Interviewer: The target is the nucleotide exchange factor GrpE from Verrucomicrobiota.

Target sequence: MNDPGMLQLLMAADHKQLAKFPDIPLERVVAEVQALKNAPATPPAPISPSAATGPTVESTDALGASIAALATNIWRAQTRMVDPKTGAPREETRRLYRHIEGALEALTGMGVRLSDWIDQPYDAGLPVKVLSFQPTPEVTRDTVIEAVRPAVFWQDRLLQVGEVIVGIPQTPSNTLP

Starting binder: SNSDDEEDLEKLVIYLMQYAILLMAYLEAIEIIEEIEESDDPDSPDGKKKKKRAKDLIEIIESYMKKVMKKIEKLQ

Predicted complex (target, then binder):
């Protein structure tokens, strides 16, 4: 296991900053999960008959949707905190960016991977929906010029198709007779 | 202005951290249920009680995740 746990995420954040928005009782939720982890599942005396028909927690579209929503919003927040020319964190938000790095590490530890293909060649095999094909003077082949949201994979399963804008080569129409 | 943009980014980071913590709690609650379902006696009285507590907690976590995500989306 290489993801940060709930306590590590909470410890990485300033408790006073988390408490600024107290409509979410995070410490109580974490404590209840810990209490559940430590509660006994079976009685000490093994006298219960066995029954094999209990419901399973389904791996649902809701869980996958929640993972994709988190990943997408971390990706968007990251984009607002980096210099687009260098890809390096901007100095004025570097302290906040540390939390984004922790969240990305947590996603990686869960087996989550994101891809946006910005500035890379486009082909129909990519797991993206093309929102628009736009004539673009700078490109010599079909190229992803903008991403609205990333593709999201979880444990090699595609949870979310990316959404992009593709720049296509502009026809040299400036040569008039 | 720049100060409004920086305040919005601070809120966004806080809400993202809240959502990540809730999601990790959600996953741990699901793992608890799966562990009970894979046990030798998943339908024991203690097993059933623990599953119910986990399912009730999951519903609460989902409600908070929806509230937090709405706040995230308004900032993005």

Designer: Every structure and every effect on binding described here comes from computation, not measurement.

Interviewer: The first candidate is Y19N+E37L. What do those binder residues touch?

Designer: Y19, in the first helix, rests against target L70, while E37 has no lasting contact. The result is a large predicted loss, with no reliable binding pose. Replacing an aromatic ring with a small polar group may uncover L70, though the mutations aren't tested separately.

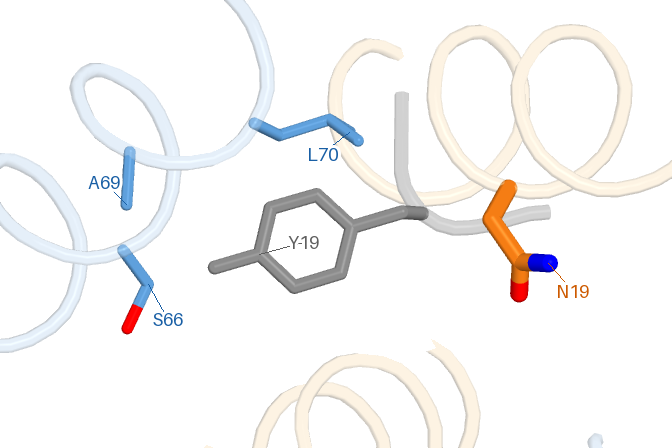
Y19N beside target S66, A69 and L70, with the old side chain gray, the new one orange and target residues blue. Dashes in these pictures mark polar contacts in a single prediction; the text counts only contacts that most of the models share.

Interviewer: What about D43M+M69H?

Designer: D43 sits in a loop with no stable target contact, and M69, in the second helix, touches target A69. This brings a predicted loss. Neither new residue holds a contact, so the more polar histidine may be giving up a useful hydrophobic patch.

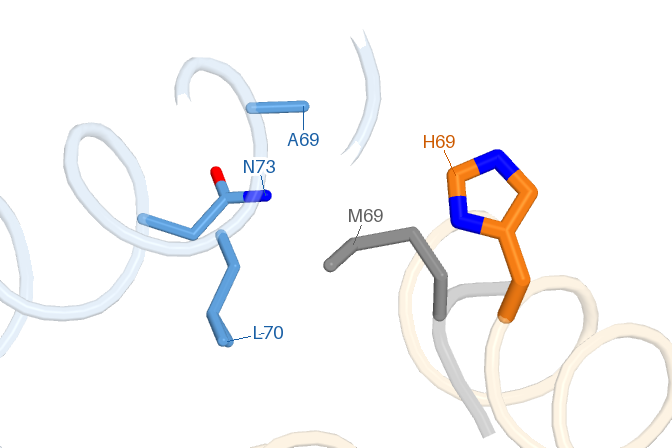
M69H with target A69, L70 and N73.

Interviewer: And A25G+E28Q, both in the first helix?

Designer: A25 grazes target M6, V29 and V33. E28 lies against M6 and V33 and forms a salt bridge with target K37. Predicted binding is essentially unchanged. G25 only brushes V33, while Q28 keeps V33 and hydrogen-bonds to target D3. That bond, and a new bridge from binder E10 to target R95, may offset the missing K37 bridge. The parent, our best design so far, remains the starting binder.

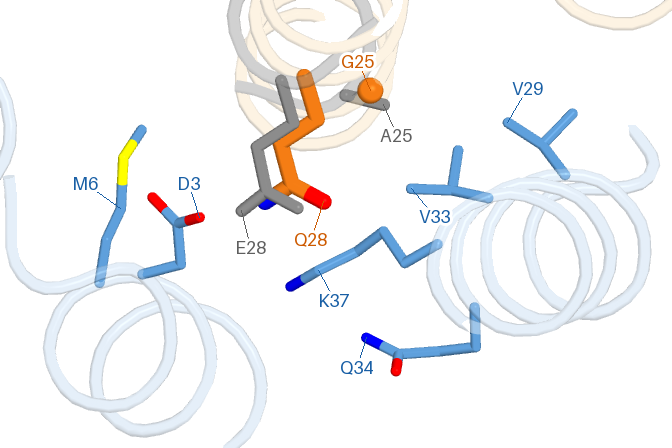
E28Q and A25G with target D3, M6, V29, V33, Q34 and K37.

Interviewer: How does L16E+L27F fare?

Designer: Binder L16 nestles against target N73 and I74, and L27 against target L63. The predicted loss is large, and the binder finds no dependable pose. Burying a negative charge beside isoleucine is probably costly, but the bulkier F27 could contribute too.

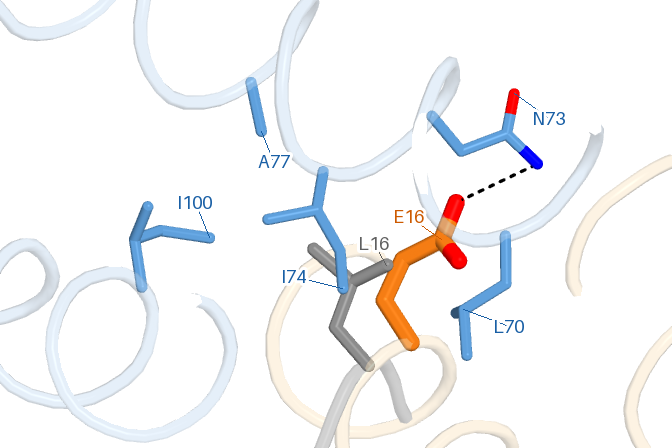
L16E with target L70, N73, I74, A77 and I100.

Interviewer: What happens with Y19W alone?

Designer: It replaces the tyrosine on target L70, and the outcome is a large predicted loss. Tryptophan reaches both A69 and L70, but the pose shifts. Binder K50 loses a hydrogen bond to target L36's backbone, and R53 its salt bridge to target E32. Taken with Y19N, this suggests the site suits tyrosine's particular size and shape.

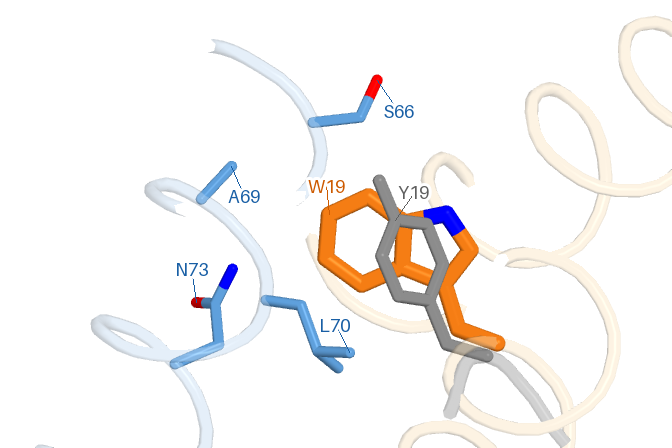
Y19W with target S66, A69, L70 and N73.

Interviewer: Next is L9A+L75M.

Designer: Both leucines meet target R80, L9 by side-chain packing and L75 through a backbone hydrogen bond. Here there is a predicted loss. A9 only skims target T93 and L96, M75 hardly reaches R80, and binder L12 leaves target A77. This end of the interface seems to loosen, through either mutation or both.

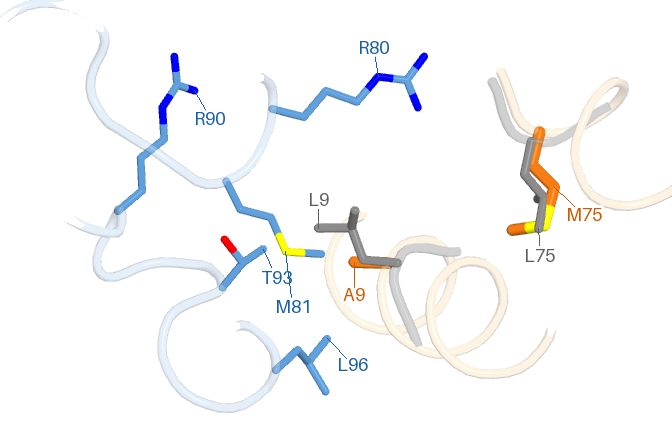
L9A and L75M with target R80, M81, R90, T93 and L96.

Interviewer: And L9Q by itself?

Designer: Again the leucine against target R80 is replaced, this time for a large predicted loss. Glutamine makes no lasting contact, and binder M24 separates from target M110. Since alanine also fares poorly, albeit with a partner mutation, position 9 probably needs both bulk and a nonpolar surface.

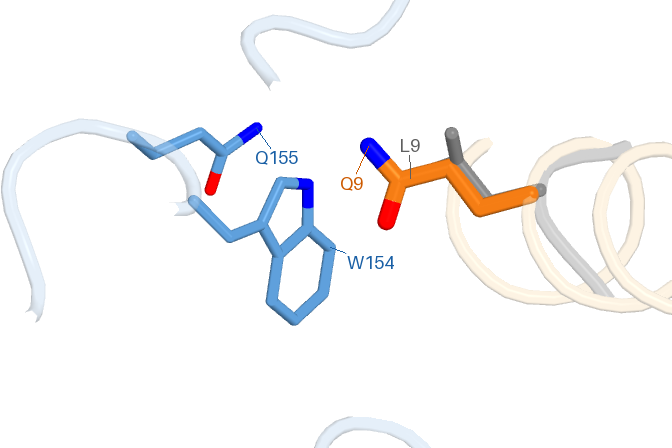
L9Q, with the old binder laid onto the new pose and target W154 and Q155 drawn.

Interviewer: What does E62D do?

Designer: E62, in the second helix, has no regular contact with the target. Shortening it gives a predicted loss. D62 makes no contact either, and binder K50 loses its hydrogen bond to target L36's backbone. Local contacts don't explain this, although aspartate generally favors helices less than glutamate does.

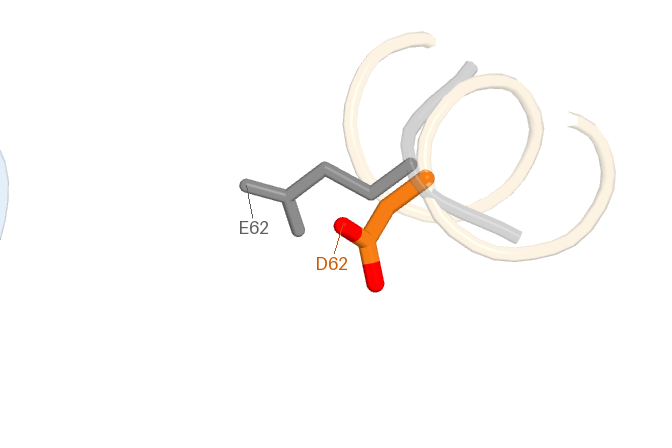
E62D, with no target residue close enough to draw.

Interviewer: How about R53P in the same helix?

Designer: R53 bridges to target E32 and leans on target L36. The mutation yields a predicted gain and becomes the parent. Proline keeps L36 but loses the bridge, while binder Y19 picks up target S66 and I30 picks up target L63. Proline usually disrupts helices, so a small repositioning might be responsible, but the reason is uncertain.

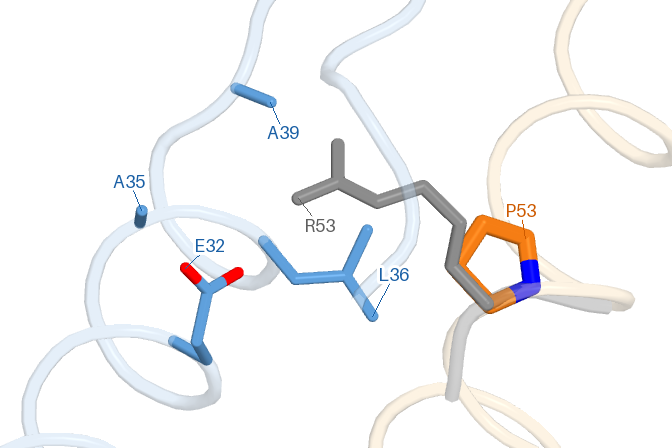
R53P with target E32, A35, L36 and A39.

Interviewer: On that parent, what comes of I32V+M69F?

Designer: Binder I32 sits against target L36 and K37, and M69 against target A69. A large predicted loss follows. Both replacements keep those partners, yet binder I30 loses target L63, P53 loses L36, and Q76 loses its hydrogen bond to target R80. The changed shapes may unsettle the wider fit, though neither can be singled out.

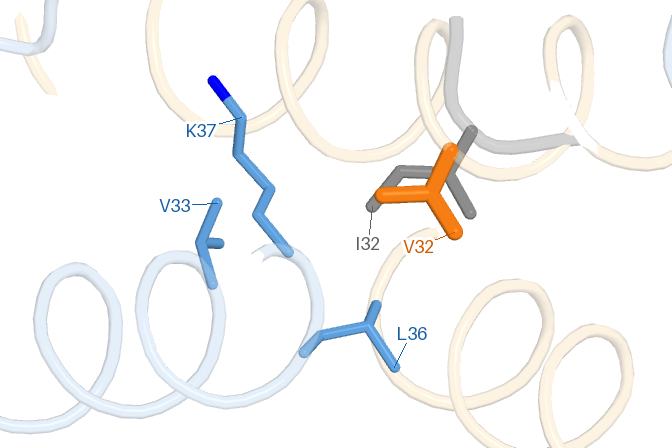
I32V with target V33, L36 and K37.

Interviewer: And L22Y?

Designer: In the parent, this first-helix leucine touches target L26. Tyrosine produces a predicted loss. It spreads across target I24, L26 and V29, but binder V68 loses its own contact with I24. The ring may be crowding a space the binder's helices share, so touching more of the target need not help.

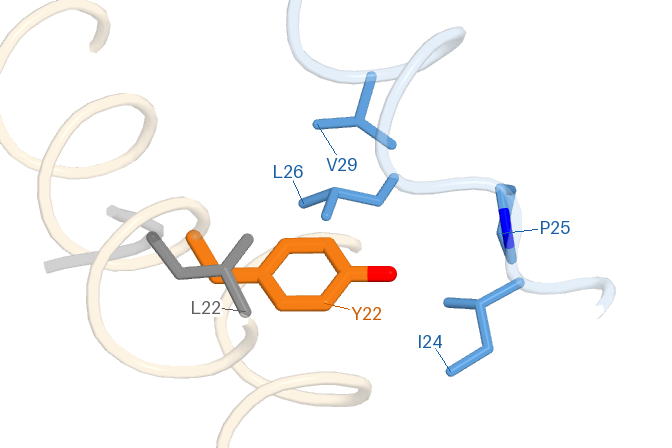
L22Y with target I24, P25, L26 and V29.

Interviewer: What about V13I+A54L?

Designer: Binder V13 fits among target L96, H99 and I100, while A54 just brushes target L36. Together the mutations give a predicted loss. I13 trades I100 for target M81, and L54 settles on L36 as binder I32 loses it. Despite a new bridge from binder E6 to target R95, the added bulk may displace existing packing.

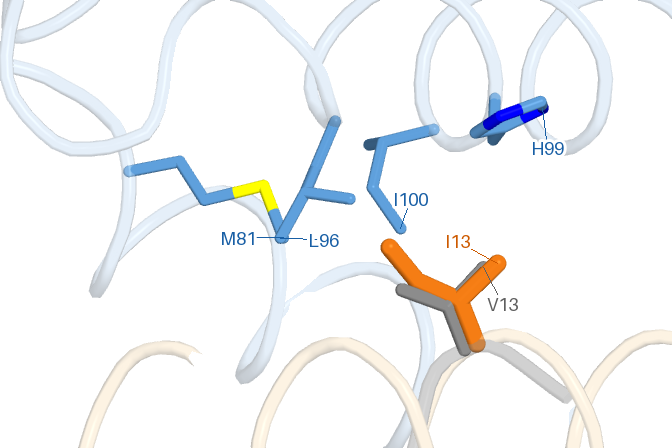
V13I with target M81, L96, H99 and I100.

Interviewer: How does E28D+K49R turn out?

Designer: In this parent E28 touches target M6, and K49 touches target P43. The pair causes a large predicted loss. D28 leaves M6 for target V33, a hydrogen bond to Q34 and a salt bridge to K37. R49 only grazes target P40 and T42, and binder L23 loses target S66. Glutamine was tolerated at 28, so length may matter more than charge, but K49R could also be responsible.

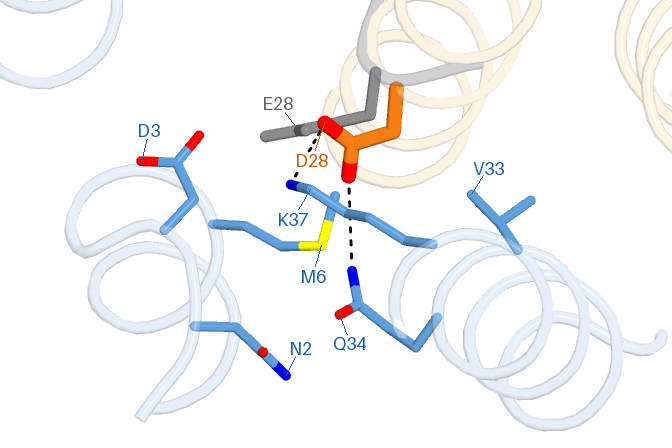
E28D with target N2, D3, M6, V33, Q34 and K37.

Interviewer: And K50R?

Designer: K50 lies along target L36 and A39 and hydrogen-bonds to A39's backbone. There is no real predicted change, so the parent stays. Arginine gives up those contacts and only skims target P40 and T42, suggesting that lysine's grip here is dispensable.

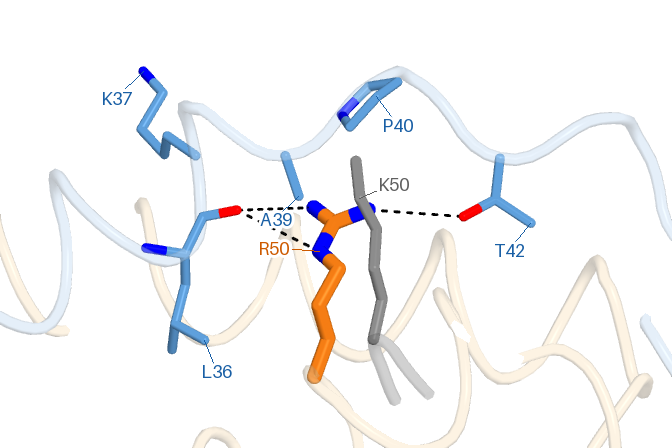
K50R with target L36, K37, A39, P40 and T42.

Interviewer: What follows from V13A+E34A?

Designer: V13 occupies the site formed by target L96, H99 and I100, and binder E34 lightly touches target T60. This is a predicted loss. A13 retains only H99, and A34 has no stable contact. With isoleucine also faring poorly, valine may be the best-fitting size, though both comparisons include another mutation.

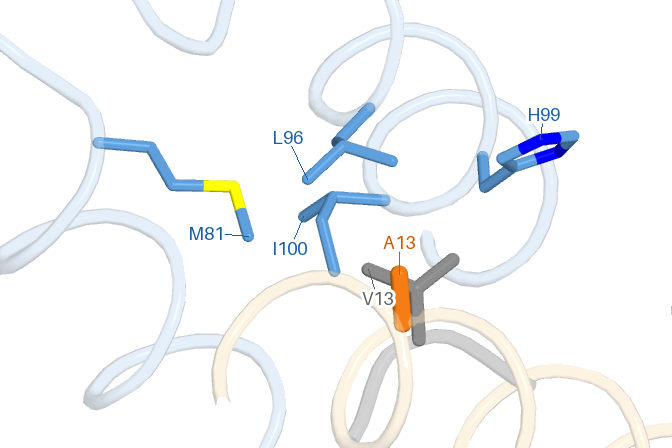
V13A with target M81, L96, H99 and I100.

Interviewer: And P53R+K71R?

Designer: P53 rests on target L36, and K71, late in the second helix, forms a salt bridge with target D23. The pair delivers a predicted gain and is carried forward. R53 restores the bridge to target E32, R71 keeps D23, and binder K67 now bridges to D23 too. Binder Q18 gains target I24, while I30 loses target L63. Stronger charge pairing around D23 may explain the result.

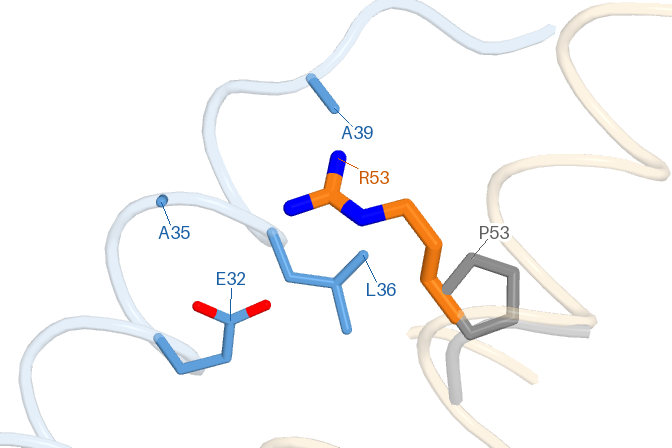
P53R with target E32, A35, L36 and A39.

Interviewer: Which design is best overall?

Designer: That one, with a confidently modelled interface and a large predicted gain over the start. Because position 53 is arginine again, K71R is the only net mutation, so the gain over the start belongs to it. Arginine's broad charged group may engage the target's aspartate better than lysine does.

Final binder: SNSDDEEDLEKLVIYLMQYAILLMAYLEAIEIIEEIEESDDPDSPDGKKKKKRAKDLIEIIESYMKKVMKRIEKLQ

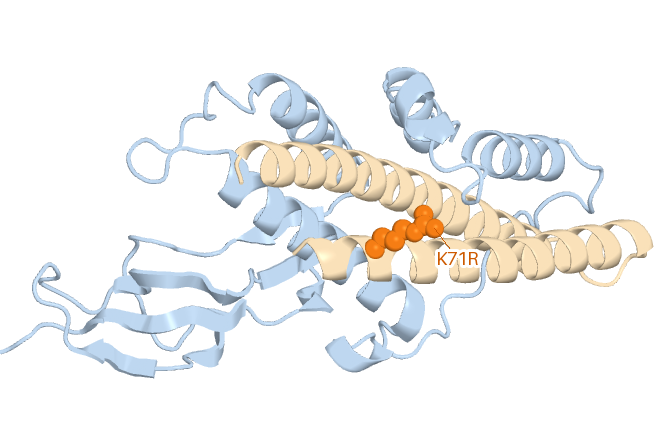
The whole final complex, with the target pale blue, the binder pale orange and the side chain differing from the start as orange spheres.

Interviewer: So what does this target want from a binder?

Designer: The predictions favor a closely fitted, largely hydrophobic first helix. That means leucine at binder position 9 against target R80 and M81, tyrosine at 19 on target L70, and leucine at 22 by target L26 and V29. Evidence from paired mutations also points to valine at 13 by target L96 and H99, leucine at 16 by target I74, and glutamate or glutamine at 28.

On the second helix, they favor positive charge facing the target's acidic residues, above all R71, joined by K67, at D23. Position 53 is more permissive, with arginine pairing with target E32 and proline also doing well. Position 50 accepts lysine or arginine.

They disfavor polar replacements in the hydrophobic face, larger rings at 19 or 22, and aspartate at 62, even though that position is off the interface. Extra local contacts often come at the expense of the fit elsewhere.